Side-chain preferences of a nanobody against a DUF4177 domain-containing protein

The target is a bacterial DUF4177 domain-containing protein, with the sequence: MKQYKYKIVDTRDVETAGLFKGRKREDVESYLNTLGSAGWELVNVDFRELEGGLEFAGVMKKEI

The starting binder, a nanobody numbered sequentially along its chain, is: EVQLVESGGGVVQPGGSLRLSCAASGFTSSAYVMYWYRQAAGIERELIASITPLNTANYVDSVKGRFTISRDNSENTMYLQMNSLRAEDTGLYYCAATDVDNFPFGSENDFDYWGQGTLVTVSS

Predicted structure:
């Protein structure tokens, strides 16, 4: 029986991930790669144009 | 059970160097993001550096260029090389870790695990 857990990720999580200074592409990649090193797989992601800039939100899953 | 033990603190003169170690037991290095914090008397603890399982390091501006964080995944040990030490670097230095499953955080800088701290004194 396959079981999964899910994690919602977004632009704020990159900023909250510690010492990342901004919402640069490399900061987002580093965040996602760190999750990937522990087995999280990106299921879907959406980029949104909001007042003041471009942001993202996504869902990751990990088989348990 | 995961435990973190800091070592390497001591007394040095301004401009000197120290290397701190954080020995971890009970986890694999690929599963945790690790951090160094410091706390001076009368001040809240401040995050100064972090390192991911993929060896991506980040620093606050006040230590950038003077401190280097590193980790030895084979020994589950994190290091902080501190160069060009100043009086304001005096404080109790803690290592901390959070499970990547809980990354980026627990609530309000709460981490899964904390060490007991090692004292660094920079004075003439």

Every structure and outcome here reflects a computational prediction rather than a laboratory measurement.

Once the Asn58→Asp + Tyr59→Arg variant is considered, binding is expected to stay about level with the starting design, the first incumbent. In the binder's CDR2, Asn58 rests against target Leu19 and Phe20, whereas aspartate keeps only Leu19. Arg59 gives up the tyrosine's marginal contact with target Leu19. Neither lost contact appears important, and the incumbent stays.

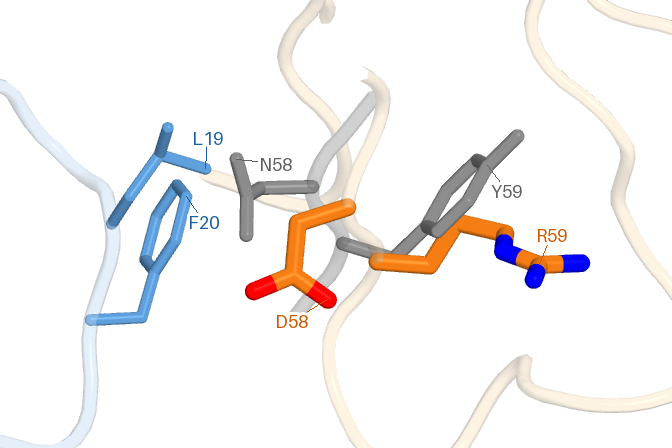
Asn58→Asp + Tyr59→Arg beside target Leu19 and Phe20, with old side chains gray, new ones orange and target residues blue. The close-ups each come from a single predicted structure, whose polar contacts are dashed; some don't hold up in repeat predictions, and the text doesn't count them.

Predicted binding with Asn58→Gly roughly holds. Glycine loses target Phe20 and only grazes Leu19, suggesting that the asparagine contributes little in this design. The edit is not kept.

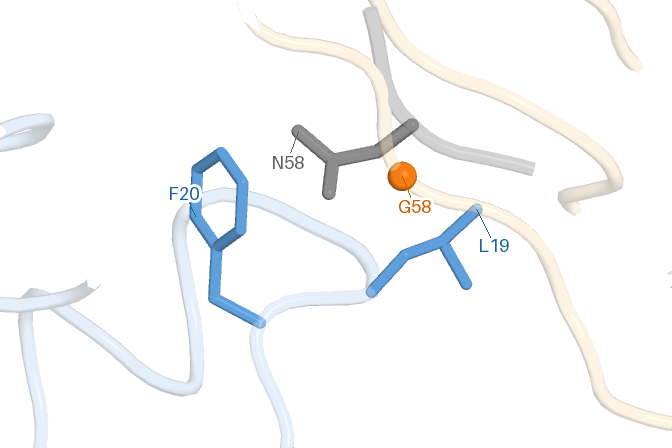
Asn58→Gly beside target Leu19 and Phe20.

The Ser29→Phe + Gly106→Tyr variant shows far better predicted binding. In CDR3, Gly106 has no stable contact, but tyrosine lies against target Arg12, Asp13 and Thr16 and hydrogen-bonds to both the backbone and side chain of Asp13. Binder Thr52 and Thr56 also gain contacts with target Thr34 and Ser30, respectively. Position 29 in CDR1 engages the target in neither form, so the tyrosine is the likelier cause, although it is not tested alone. Both edits enter the incumbent.

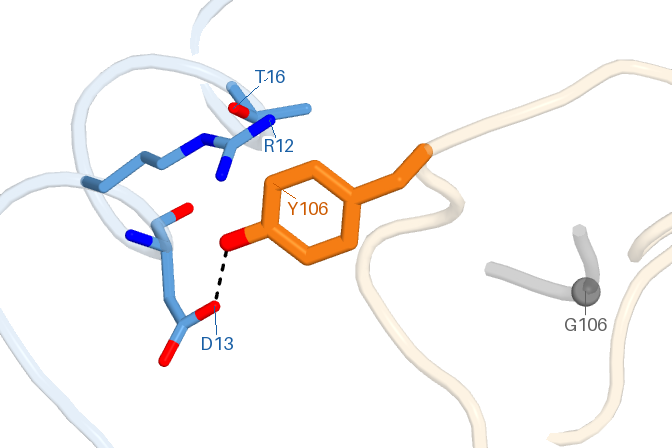
Gly106→Tyr with target Arg12, Asp13 and Thr16, the old binder superimposed on the new pose.

For Thr52→His + Pro104→Leu, the predicted outcome is a large loss of affinity. In the incumbent, Thr52 meets target Thr34, and Pro104 of CDR3 nestles among target Asp13, Thr16, Ala17 and Tyr31. The variant cannot be placed reliably, so its contacts are unknown. Added bulk or the loss of proline's rigidity could be responsible, and both edits are dropped.

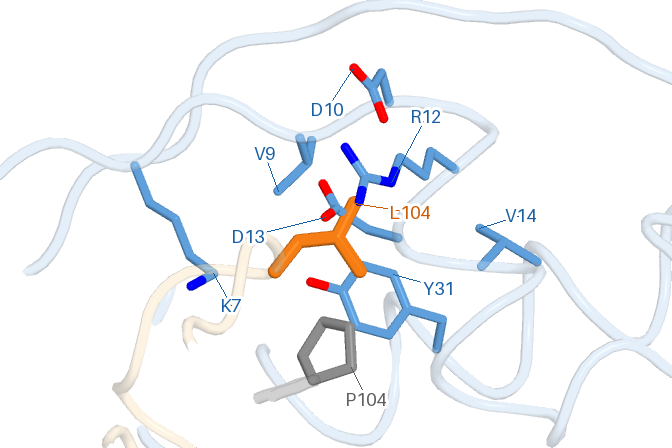
Pro104→Leu superimposed on the earlier pose, near target Arg12, Asp13 and Tyr31.

With Asp101→Leu + Tyr106→Trp, binding is expected to fall far below the incumbent's. Asp101 in CDR3 forms salt bridges with target Lys5 and Lys62, a hydrogen bond to Trp40 and a backbone hydrogen bond to Lys7. The variant yields no dependable pose. Leucine cannot pair with the lysines and tryptophan lacks tyrosine's hydroxyl, so either edit may contribute, and neither is kept.

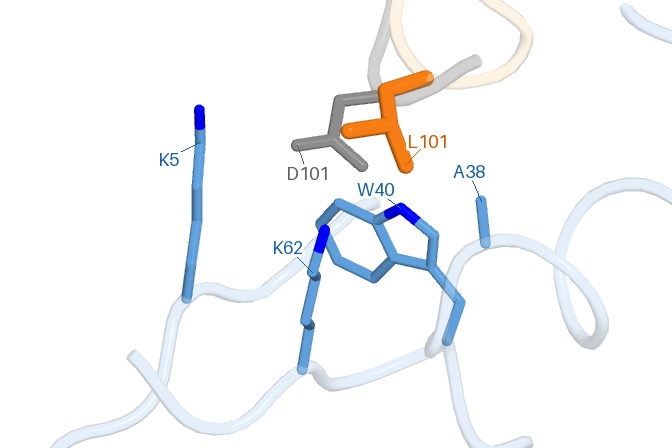
Asp101→Leu among target Lys5, Ala38, Trp40 and Lys62.

Modelled binding with Ala31→Leu + Phe103→Trp improves. Leu31 in CDR1 reaches target Ala38, which the alanine does not. In CDR3, Trp103 retains the phenylalanine's packing against target Ala17, Tyr31 and Thr34 and adds Leu35, while its backbone hydrogen bond moves from target Tyr31 to Lys7. Both edits plausibly bury more nonpolar surface, and they are carried forward together.

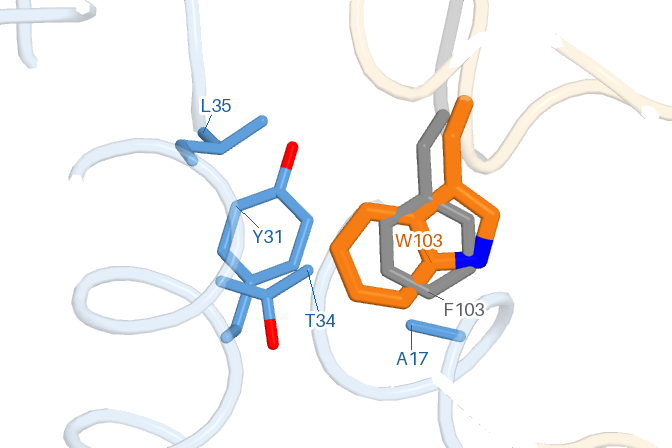
Phe103→Trp against target Ala17, Tyr31, Thr34 and Leu35.

The Asn58→Gly variant, now built on this incumbent, shows poorer predicted binding. Packing against target Gly18 and Leu19 gives way to glancing contacts with Leu19 and Phe20. Other binder residues pick up target Phe20, but binder Tyr59 and Asp61 lose their backbone hydrogen bond and salt bridge, respectively, to target Lys21. The same edit is neutral in the starting design, so its cost seems to depend on the surrounding interface. Asn58 stays.

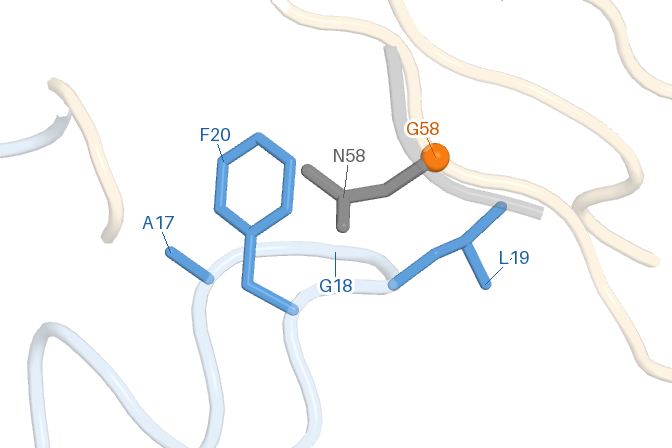
Asn58→Gly beside target Ala17, Gly18, Leu19 and Phe20.

For Leu31→Tyr + Asp101→Glu, the prediction is a steep loss of affinity. The new tyrosine fails to hold target Ala38. Glutamate keeps the salt bridge to target Lys62 but loses Lys5, Lys7 and Trp40, which suggests that this site needs aspartate's length as well as its charge. The two effects cannot be separated, and the incumbent stands.

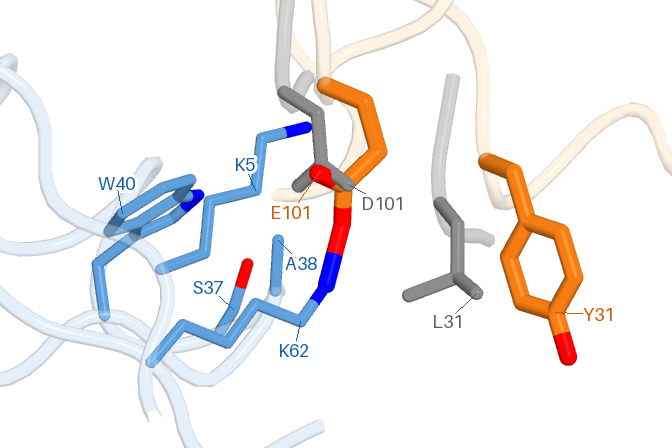
Leu31→Tyr + Asp101→Glu with target Lys5, Ala38, Trp40 and Lys62.

Once Thr52→Asn + Val100→Ser is introduced, binding is expected to decrease sharply. In the incumbent, Val100 of CDR3 covers the target's helical residues Thr34, Leu35 and Ala38, and binder Thr52 also meets Thr34. No trustworthy pose emerges for the variant, which is discarded. A small polar serine probably suits this largely nonpolar patch poorly, though the asparagine may share the blame.

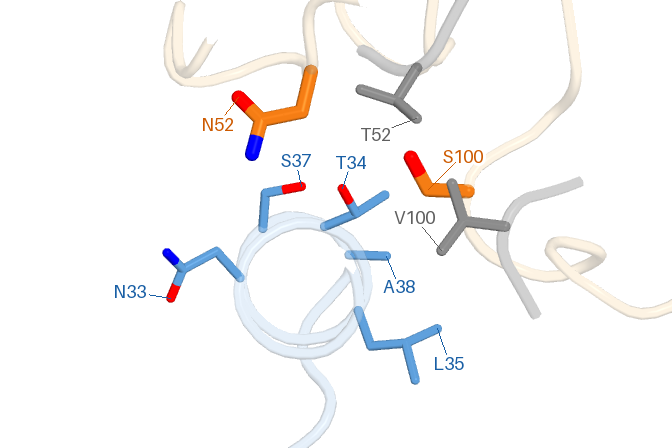
Thr52→Asn + Val100→Ser near target Thr34, Leu35 and Ala38.

Computed binding with Asp101→Ala + Tyr106→Arg worsens greatly. Alanine preserves the backbone bond to target Lys7 and some packing on Trp40, but forfeits both salt bridges. Tyr106, which in this incumbent lies against target Thr16 and Leu19, becomes an arginine that merely brushes Asp13. Opposite charge alone apparently cannot replace the ring's fit, and neither edit is retained.

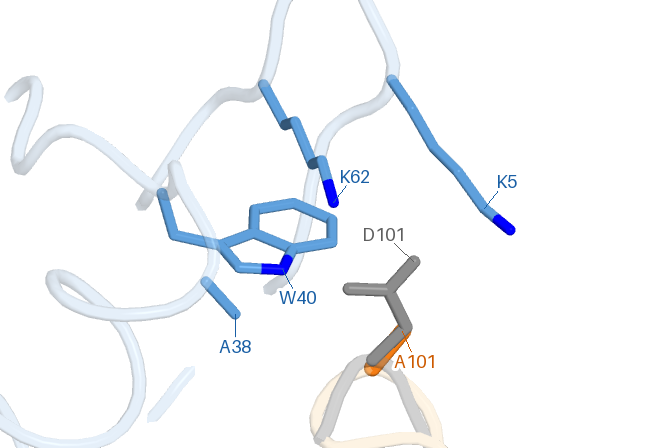
Asp101→Ala among target Lys5, Ala38, Trp40 and Lys62.

The Trp103→Ala variant shows much poorer predicted binding. The backbone bond to target Lys7 and contact with Tyr31 survive, but Ala17, Thr34 and Leu35 are lost. Neighbouring binder Pro104 also parts from target Ala17 and Tyr31. This single edit isolates the value of the large ring, which seems both to cover the target and to brace the loop. Trp103 stays.

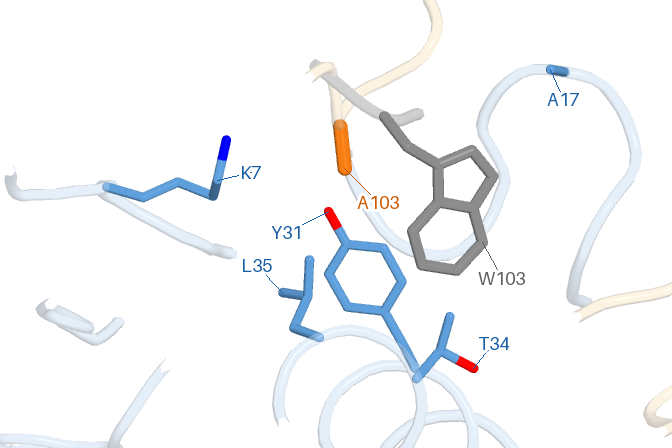
Trp103→Ala with target Lys7, Ala17, Tyr31, Thr34 and Leu35.

For Phe105→Pro, the predicted outcome is a gain of affinity. Direct contacts do not explain it, since phenylalanine only skims target Asp13 and proline only skims Thr16. Proline may instead stiffen CDR3 favorably, as binder Tyr106 regains target Arg12 and its hydrogen bond to the Asp13 backbone. Target Lys21 now bonds to binder Asn58 in place of Tyr59 and Asp61. The variant becomes the incumbent.

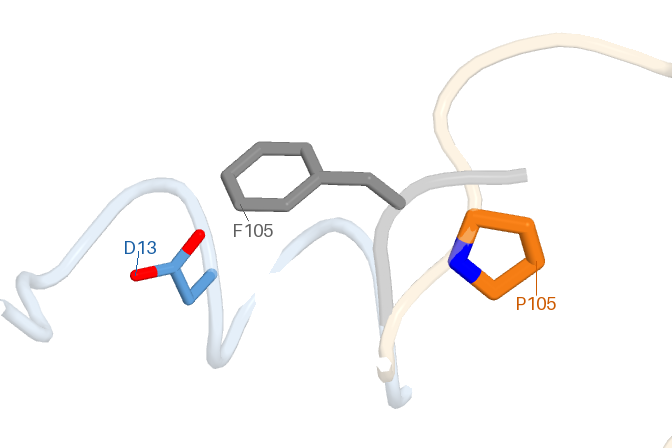
Phe105→Pro beside target Asp13.

With Tyr35→Ala + Asp101→Tyr, binding is expected to drop far below the incumbent's. Tyr101 lies against target Lys5, Lys7 and Trp40 but forms no salt bridge, while Ala35 in CDR1 loses a faint contact with target Leu19. Aromatic packing seems a poor substitute for charge pairing, although the alanine may also matter. Both edits are set aside.

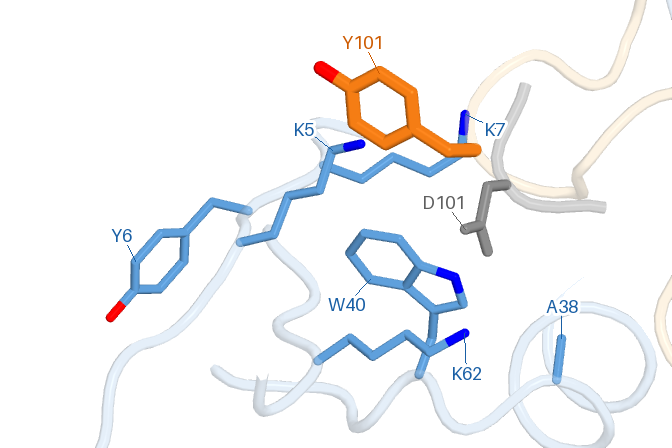
Asp101→Tyr among target Lys5, Lys7, Trp40 and Lys62.

Predicted binding with Asp101→Met + Pro104→Met worsens severely. The variant has no credible placement and is not kept. Flexible, neutral methionines replace both the charge facing target Lys5 and Lys62 and the rigid ring against target Ala17 and Tyr31, and either loss could account for the result.

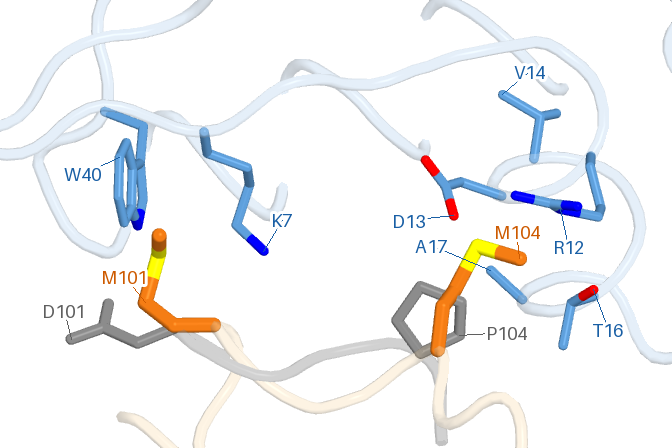
Asp101→Met + Pro104→Met superimposed on the earlier pose, near target Lys7, Asp13, Ala17 and Trp40.

The Tyr59→Leu + Pro104→Arg variant shows far poorer modelled binding. Arg104 gains a salt bridge to target Asp13 but gives up the proline's packing, and Leu59 loses a slight contact with target Leu19. The binder shifts, drawing its Leu47 and Asn58 off target Leu19. One new ion pair apparently cannot offset these changes, and the incumbent remains.

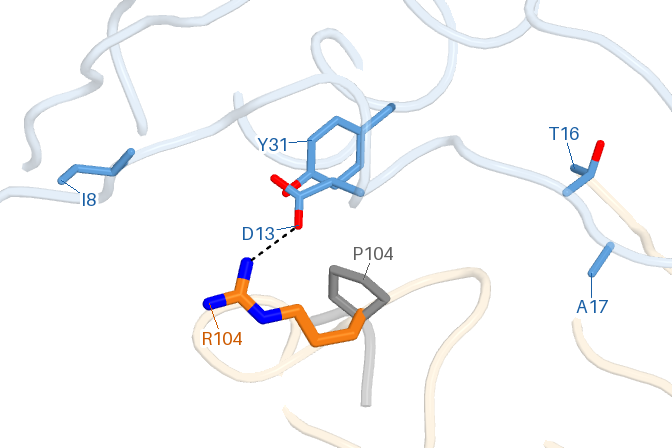
Pro104→Arg with target Asp13, Thr16, Ala17 and Tyr31.

For Tyr35→Met + Thr52→Ser, the computed outcome is a large loss of affinity. Serine, lacking threonine's methyl group, scarcely reaches target Thr34, and methionine loses the light touch on target Leu19. Binder Leu31 also leaves target Ala38. These modest changes do not fully explain so large an effect. Neither edit is kept.

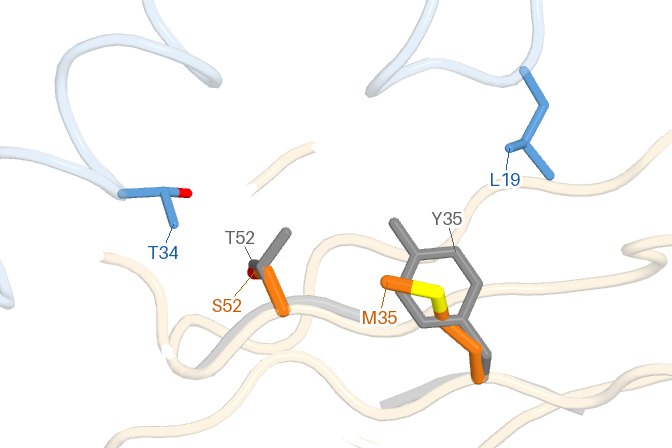
Tyr35→Met + Thr52→Ser beside target Leu19 and Thr34.

The best design overall carries Ser29→Phe + Ala31→Leu + Phe103→Trp + Phe105→Pro + Gly106→Tyr. It has a confidently modelled interface and is predicted to bind far better than the start. Its sequence is: EVQLVESGGGVVQPGGSLRLSCAASGFTFSLYVMYWYRQAAGIERELIASITPLNTANYVDSVKGRFTISRDNSENTMYLQMNSLRAEDTGLYYCAATDVDNWPPYSENDFDYWGQGTLVTVSS

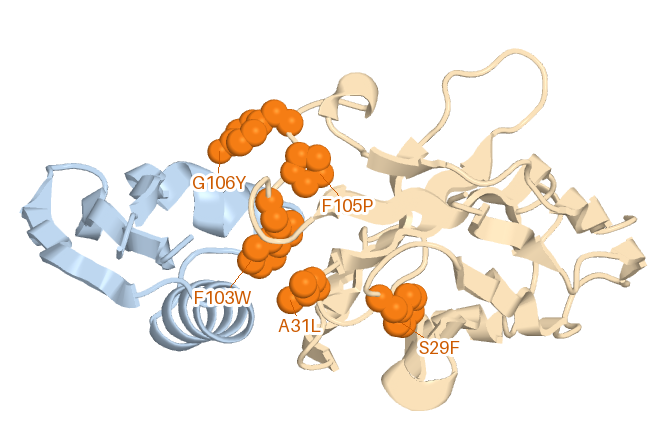
The final complex, with the target pale blue, the binder pale orange and side chains that differ from the start as orange spheres.

Against this target, the predictions favor an interface carried by the binder's CDR3. They prefer nonpolar Val100 and bulky aromatic Trp103 on the helical surface around target Thr34 and Leu35, and short, acidic Asp101 between target Lys5 and Lys62. They also favor prolines at binder positions 104 and 105, the first for close packing and the second probably for loop shape, followed by Tyr106 to pack and hydrogen-bond around target Asp13. Binder Leu31, Thr52 and Asn58 provide supporting contacts. Shrinking Trp103 is strongly disfavored, and removing the Asn58 side chain can carry a cost. On the evidence of paired edits, the predictions also argue against lengthening or neutralizing Asp101, replacing Pro104, making Val100 polar, or altering the binder's Tyr35 and Thr52.